Engineer: The target is an HPr domain-containing protein from Eubacteriales, possibly just one domain of it: MSKKELVVGTSLVERPIAMLVQTAGRYASELHLQMDNKNINLKSIMGVISIGNLVGHDVVISADGPDEEEALEAIVEFLS

The starting binder is a nanobody: EVQLVESGGGLVQTGGSLRLSCTASGSISSFLAMGWYRQVPGTQYELVAGISSGGMTIYEDSVKGRFTISRDNAKNTLYLQMNSLKPEDTGMYYCAGYIRSSDEDSWGQGTQVTVSS

Folding the sequences together gives this model.
């Protein structure tokens, strides 16, 4: 399992939430986003919708699986 | 385990309207978000609309201005009002919801919407 903390950048203003979930779906690893006390599955559009506005918030991304390092890097870049 | 059941689908002419309903075996207030997907068989599922527990809504671009998603916690029902329907809106429509404990979407069995030209 690999984790990375970041502040979500303004790139999400220009990108649909569906693209984030689609990117997560490319990887075999489990992918979760934690913000405050919420921890949601990045492969669920409804999960991402449930967390609300991400821009400017501190989040922790976790990846667990055979491609976890590549998956984590891709999601962190997407949210930067 | 929460079950979701859709209703309200059917055959309608281009320009017509339908209102889809979705009920849950438990309270819909327990879902952190709910929404609707659609699929033409043999294709990928497509998000149509979603709504968070806080009331934030999201729509797929092709349905904006025509479809309205809403929740009525008192009636324990999620709705999708579909106006100005087009043949390309034809598909199986699924109610879905996200509960923290399951960490995955719960899905209904679907209701068919067919829009004739």
């Amino acid at each position: 399992m690999s984790k990375k903390e970041l502040v979500v950048g303004t790139s999400l203003v220009e990108r649909p939430i569906a693209m984030l979930v689609q990117t997560a779906g490319r990887y075999a690893s489990e992918l979760h986003l934690q913000m405050d006390n919420k921890n949601i599955n990045l492969k669920s559009i409804m999960g991402v919708i449930s967390i609300g506005n991400l821009v400017g918030h501190d989040v922790v991304i976790s990846a667990d699986g055979p491609d976890e390092e590549e998956a984590l890097e891709a999601i962190v870049e997407f949210l930067s | 385990e929460v079950q979701l059941v859709e209703s309200g689908g059917g055959l309608v002419q281009t320009g017509g309207s339908l209102r889809l309903s979705c009920t849950a075996s438990g309270s819909i207030s327990s879902f952190l978000a709910m929404g609707w997907y659609r699929q033409v068989p043999g294709t990928q599922y497509e998000l149509v609309a979603g709504i968070s527990s806080g009331g934030m809504t999201i729509y797929e671009d092709s349905v904006k201005g025509r479809f309205t998603i809403s929740r009525d916690n008192a009636k324990n029902t999620l709705y999708l009002q579909m106006n100005s329907l087009k043949p390309e809106d034809t598909g199986m429509y699924y109610c879905a919801g996200y509960i923290r404990s399951s960490d995955e979407d719960s899905w209904g069995q679907g209701t068919q919407v067919t829009v004739s030209s």

Where do they meet?

Analyst: On a target helix carrying I45, M46, G47, I49 and S50, flanked by loop residues S44 and G52 and by strands carrying H32 and K38 to N41. The binder's A33, Y37, L47, S52 and I58 lie against the helix, while CDR3 residues Y98, D103 and D105 supply hydrogen bonds. Numbering is sequential along each chain, with no antibody scheme. All structures and outcomes here are computed, not measured.

Engineer: Call the best design so far the parent. Should I prioritize D103G in the binder?

Analyst: No, predicted binding falls. In the parent, D103 rests against target H32 and hydrogen-bonds to it, while its backbone bonds to target N41. The variant has no reliable pose. Glycine removes the carboxylate and loosens the backbone, and either could unsettle CDR3.

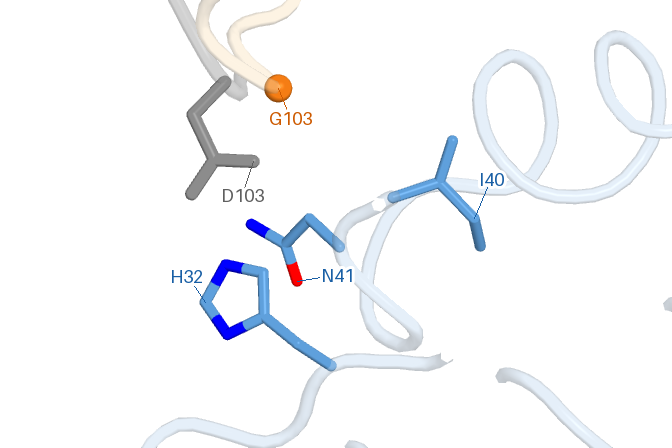
D103G laid onto the parent's pose near target H32, I40 and N41, with the old side chain gray, the new residue orange and the target's residues blue. Only one of the repeated predictions is pictured each time, with dashes for its possible hydrogen bonds; the text follows the consensus of the predictions, so the two can differ.

Engineer: What would you expect from Y98R+D105T?

Analyst: Much weaker binding, most likely. Y98 lies across target I40, S44, M46 and G47 and bonds to the backbone of N41. D105 bonds to target S44 and touches M46. With both replaced, the binder's placement becomes uncertain, and I can't divide the blame.

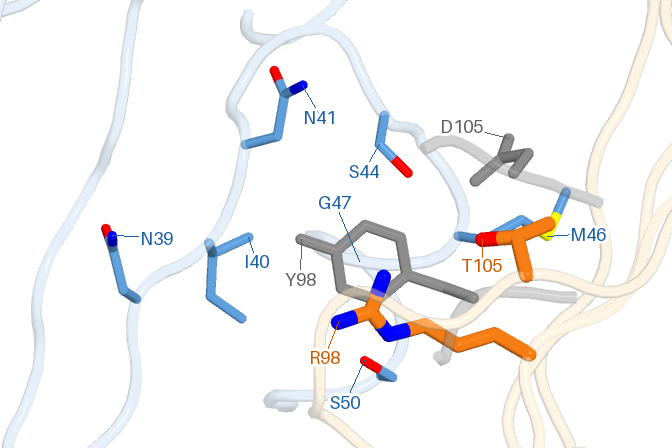
Y98R+D105T near target I40, N41, S44, M46 and G47.

Engineer: Can Y98I alone be regarded as beneficial?

Analyst: No, it is predicted to be detrimental, and no clear pose emerges. Isoleucine is hydrophobic, but it probably cannot cover the same surface as a flat ring, and its side chain cannot hydrogen-bond to target N41.

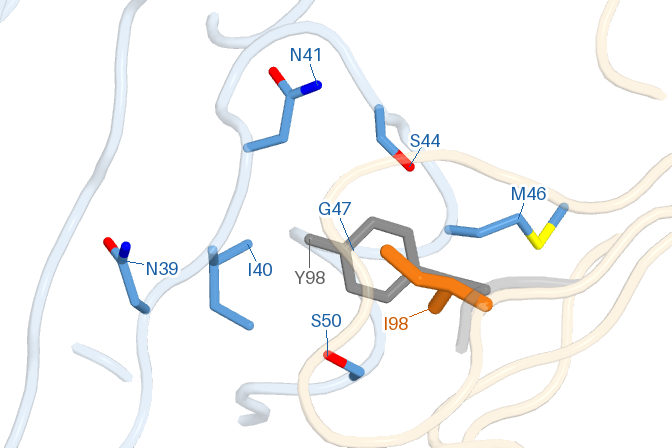
Y98I near target I40, N41, S44, M46 and G47.

Engineer: What's the verdict on M56W+D105V?

Analyst: Strongly unfavourable in the prediction. M56, in CDR2, rests on target G52. Tryptophan may be too bulky there, and valine cannot keep D105's bond to target S44. Without a trustworthy pose or separate variants, both remain guesses.

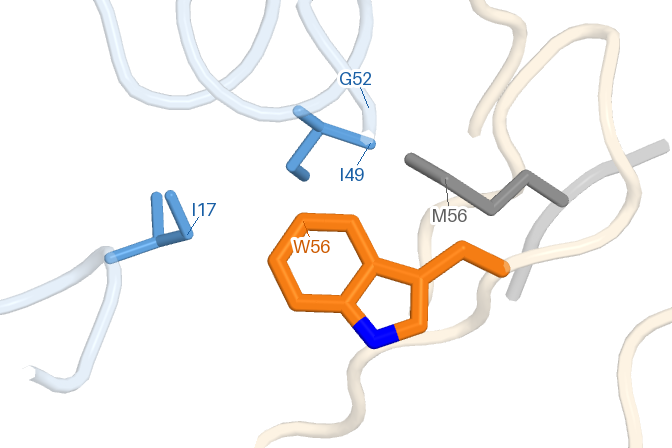
M56W near target I17, I49 and G52.

Engineer: Should Y98H be on my list to make?

Analyst: No, predicted binding drops sharply, and the model cannot settle on a pose. Histidine keeps a ring, but a smaller, more polar one. I infer that this patch around target M46 and G47 suits tyrosine's reach and broad face.

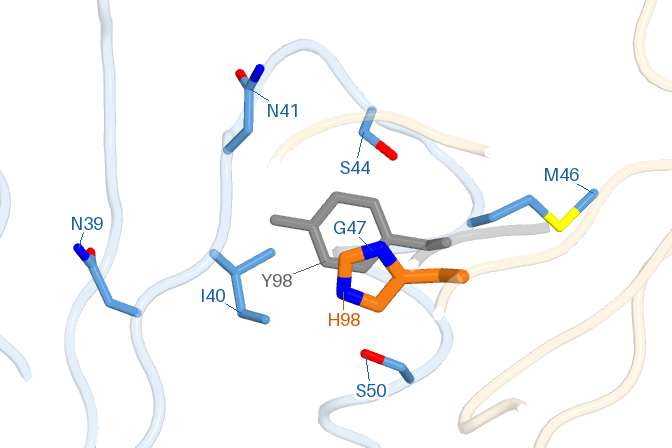
Y98H near target I40, N41, S44, M46 and G47.

Engineer: What would you expect if L32R were applied to CDR1?

Analyst: Weaker binding, probably. The binder's L32 only grazes target S50, yet the variant loses a dependable pose. A long, positive side chain may be awkward near target K38, though that is an inference.

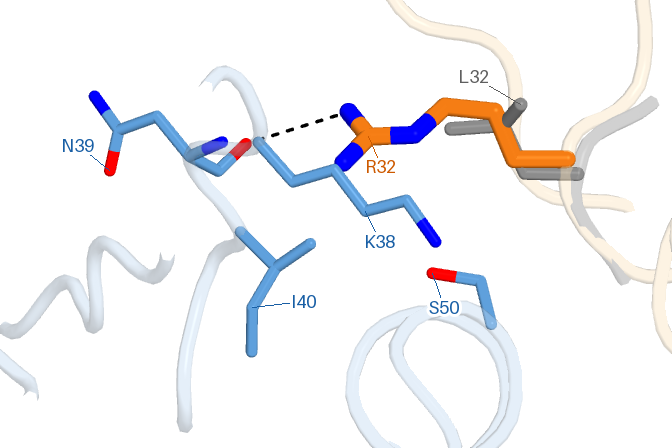
L32R near target K38, N39, I40 and S50.

Engineer: Is S52N beneficial?

Analyst: Yes, it is predicted to help. The binder's S52, in CDR2, simply touches target I49. Asparagine keeps that contact, adds one with target S50 and hydrogen-bonds to the backbone of I49. Its longer amide side chain seems to reach a partner that serine misses. This variant becomes the parent.

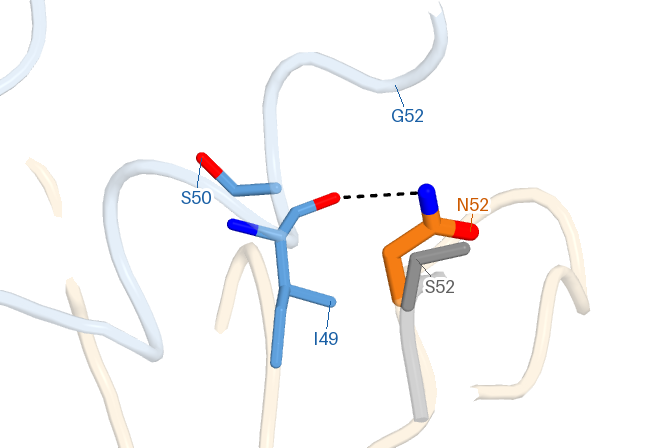
S52N near target I49, S50 and G52.

Engineer: What's the verdict on D103T?

Analyst: Unfavourable, with far weaker predicted binding. D103 still engages target H32 and N41 in this parent, whereas the variant has no convincing placement. Threonine can hydrogen-bond, but like glycine it lacks the carboxylate, which suggests that group matters beside the histidine.

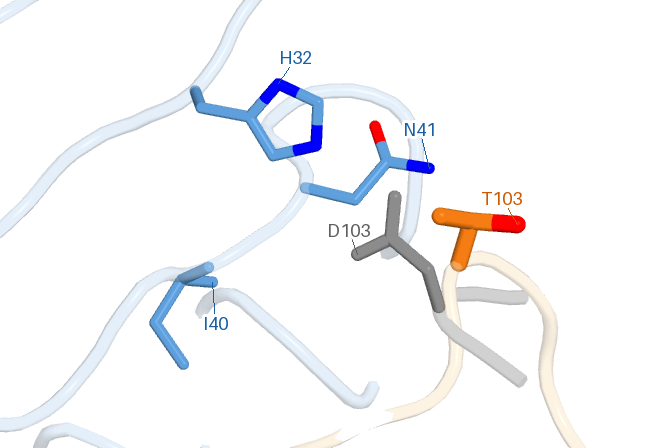
D103T near target H32, I40 and N41.

Engineer: Should I prioritize L32F?

Analyst: No, modelled binding falls. Phenylalanine makes fuller contact with target S50 than leucine does, so the contacts don't explain the loss. Together with arginine, it suggests that larger side chains are unwelcome at binder position 32.

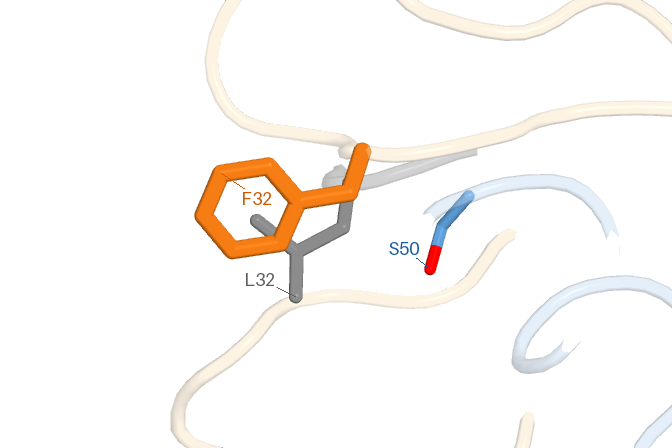
L32F near target S50.

Engineer: What would you expect from L32D+I58V?

Analyst: Stronger binding, probably. Neither residue changes partners: D32 still brushes target S50, and V58, in CDR2, still meets target I17 and I49. Elsewhere, M56 gains target I49, Y98 trades target I40 for S50, and A33 loses target M46 and I49. R100 also approaches the like-charged target K38. The binder may sit slightly differently, but this variant alone cannot say which change helps. Both go into the parent.

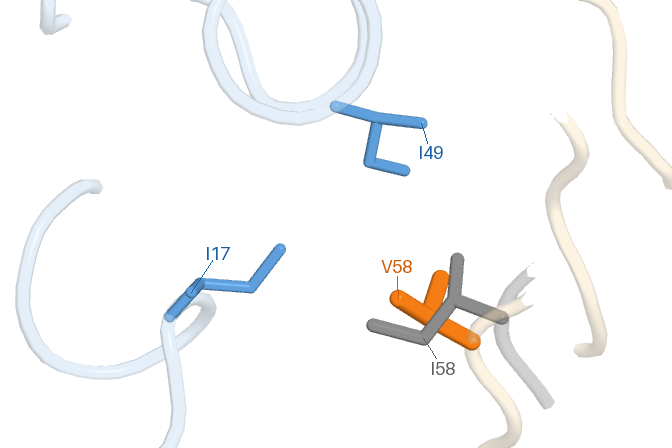
I58V near target I17 and I49.

Engineer: Can Y98L+R100K be considered beneficial?

Analyst: No, it is predicted to be highly detrimental. In this parent, Y98 covers target M46, G47 and S50. R100, also in CDR3, lies along target K38 and I40 and hydrogen-bonds to S50, including its backbone. Leucine gives up the ring, and lysine keeps the positive charge with fewer ways to hydrogen-bond. No reliable pose remains, and either change could be responsible.

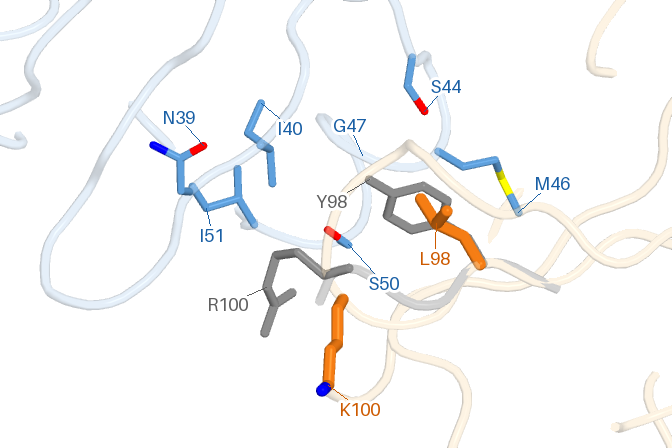
Y98L+R100K laid onto the parent's pose near target I40, M46, G47 and S50.

Engineer: And the verdict on G35L+I51T?

Analyst: Very unfavourable for predicted binding, with the pose left unresolved. The binder's G35 in CDR1 and I51 in CDR2 only skim target M46 and I49, respectively. Leucine might crowd the methionine, or threonine might disturb the nanobody's own packing. The pair doesn't separate these possibilities.

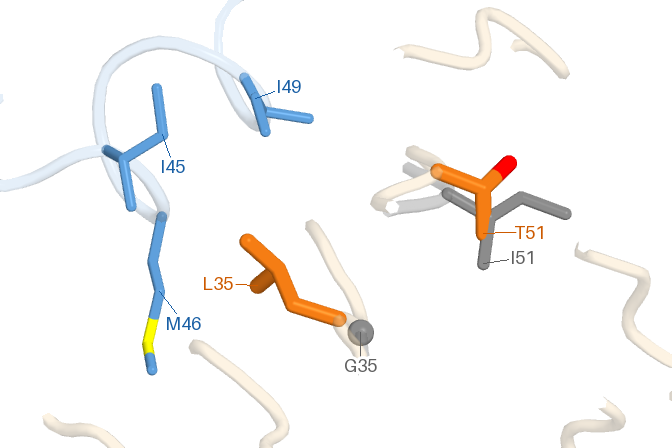
G35L+I51T near target I45, M46 and I49.

Engineer: Should I prioritize the reversion D32L?

Analyst: There's no particular reason to, as predicted binding is about the same. Either residue only brushes target S50. A33 regains target M46 and I49, and Y98 recovers its bond to the backbone of target N41, while Y98 leaves target S50 and R100 leaves target K38. Since leucine does about as well as aspartate, I58V probably accounts for the earlier gain. The parent keeps D32.

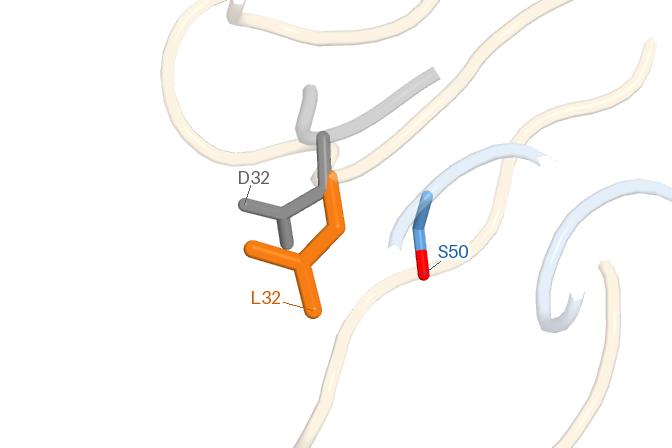
D32L near target S50.

Engineer: What would you expect with T57I in CDR2?

Analyst: Expect stronger binding. Neither threonine nor isoleucine has a steady target contact here, so any effect is presumably indirect. A33 picks up target M46 and I49, and framework residue L47 reaches target I49. Meanwhile Y98 loses target S50, and D103 loses a bond to target N41. Closer seating on the hydrophobic helix is plausible, though D32L restores the same A33 contacts without a gain. T57I is carried forward.

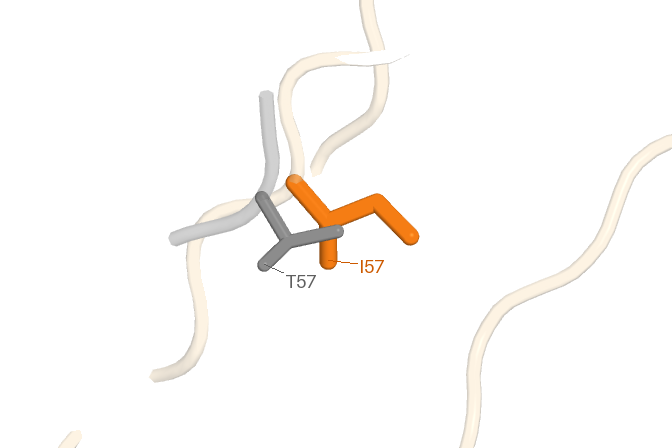
T57I, with no target residue close enough to be drawn.

Engineer: Is N52V+V58F beneficial?

Analyst: No, the prediction makes it markedly detrimental. V52 touches target I49 and S50 but cannot make asparagine's hydrogen bond to the I49 backbone. F58 still meets target I49, yet L47 and M56 both lose that residue, and M56 also leaves target G52. The missing bond, a bulky ring displacing its neighbours, or both could explain it.

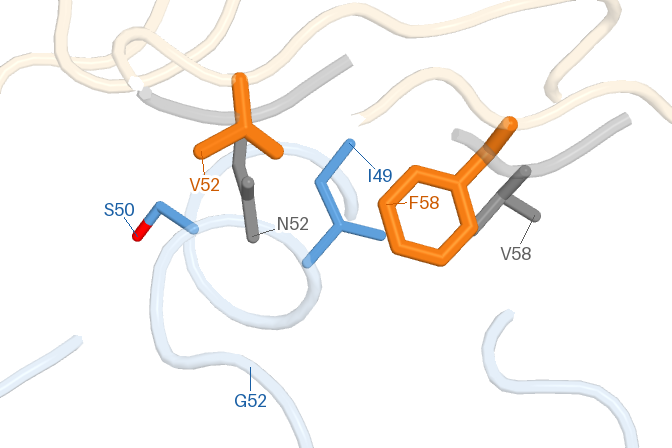
N52V+V58F near target I49, S50 and G52.

Engineer: What's the verdict on S102T in CDR3?

Analyst: Unfavourable, with weaker predicted binding. Neither side chain contacts the target consistently. V58 gains target I17, Y98 gains target S50, and D103 bonds to target N41 again. However, A33 loses target M46 and I49, and L47 loses target I49. That largely undoes the shifts seen with T57I, perhaps because a branched side chain alters the loop.

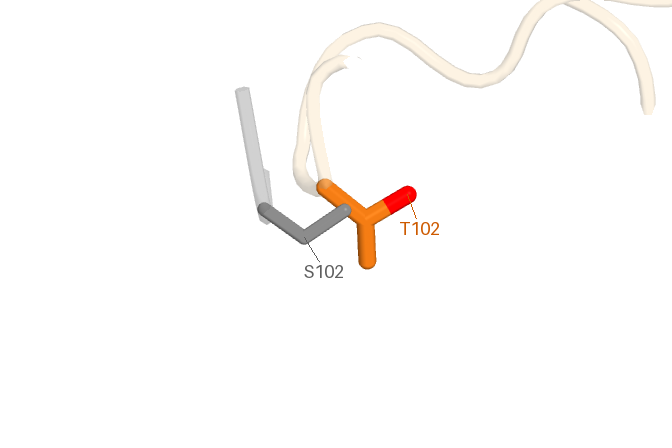
S102T, with no target residue close enough to be drawn.

Engineer: Should I prioritize S102T+D103G?

Analyst: No, predicted binding falls steeply. T102 still makes no lasting contact, and G103 gives up the hydrogen bond to target H32. Y98 gains target S50 but loses I40, while the binder's Y37 and L47 lose target I45 and I49, respectively. The drop exceeds that for S102T alone, again pointing to the value of D103.

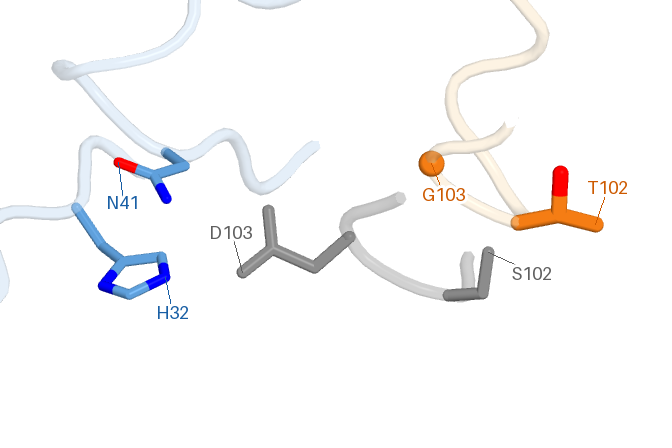
S102T+D103G near target H32 and N41.

Engineer: Which design comes out best overall?

Analyst: The one carrying L32D+S52N+T57I+I58V. It is predicted to bind far better than the starting design, although its modelled interface is only moderately confident: EVQLVESGGGLVQTGGSLRLSCTASGSISSFDAMGWYRQVPGTQYELVAGINSGGMIVYEDSVKGRFTISRDNAKNTLYLQMNSLKPEDTGMYYCAGYIRSSDEDSWGQGTQVTVSS

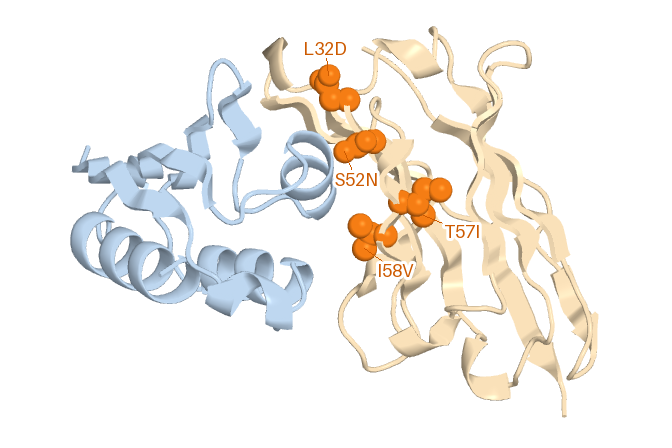
The whole final complex, with the target pale blue, the binder pale orange and the side chains that differ from the start as orange spheres.

Engineer: So what does this target want from a binder?

Analyst: The predictions favor close, mostly hydrophobic cover over target I45, M46 and I49, supplied by the binder's A33, Y37, L47, M56 and V58. At binder position 52 they favor asparagine, whose amide can bond to the backbone of target I49. Valine seems preferable to isoleucine at 58, and isoleucine at 57 appears to help indirectly.

In CDR3 they favor tyrosine at 98, spanning target I40 to G47, and aspartate at 103, facing target H32. The binder's R100 and D105 bond to target S50 and S44 and look worth keeping, though each is only changed as part of a pair.

They disfavor the tested substitutes for Y98 and D103, threonine at 102, and large side chains at binder position 32, where leucine and aspartate fare alike. Extra bulk at binder positions 35, 56 and 58 is also suspect, on the weaker evidence of paired changes.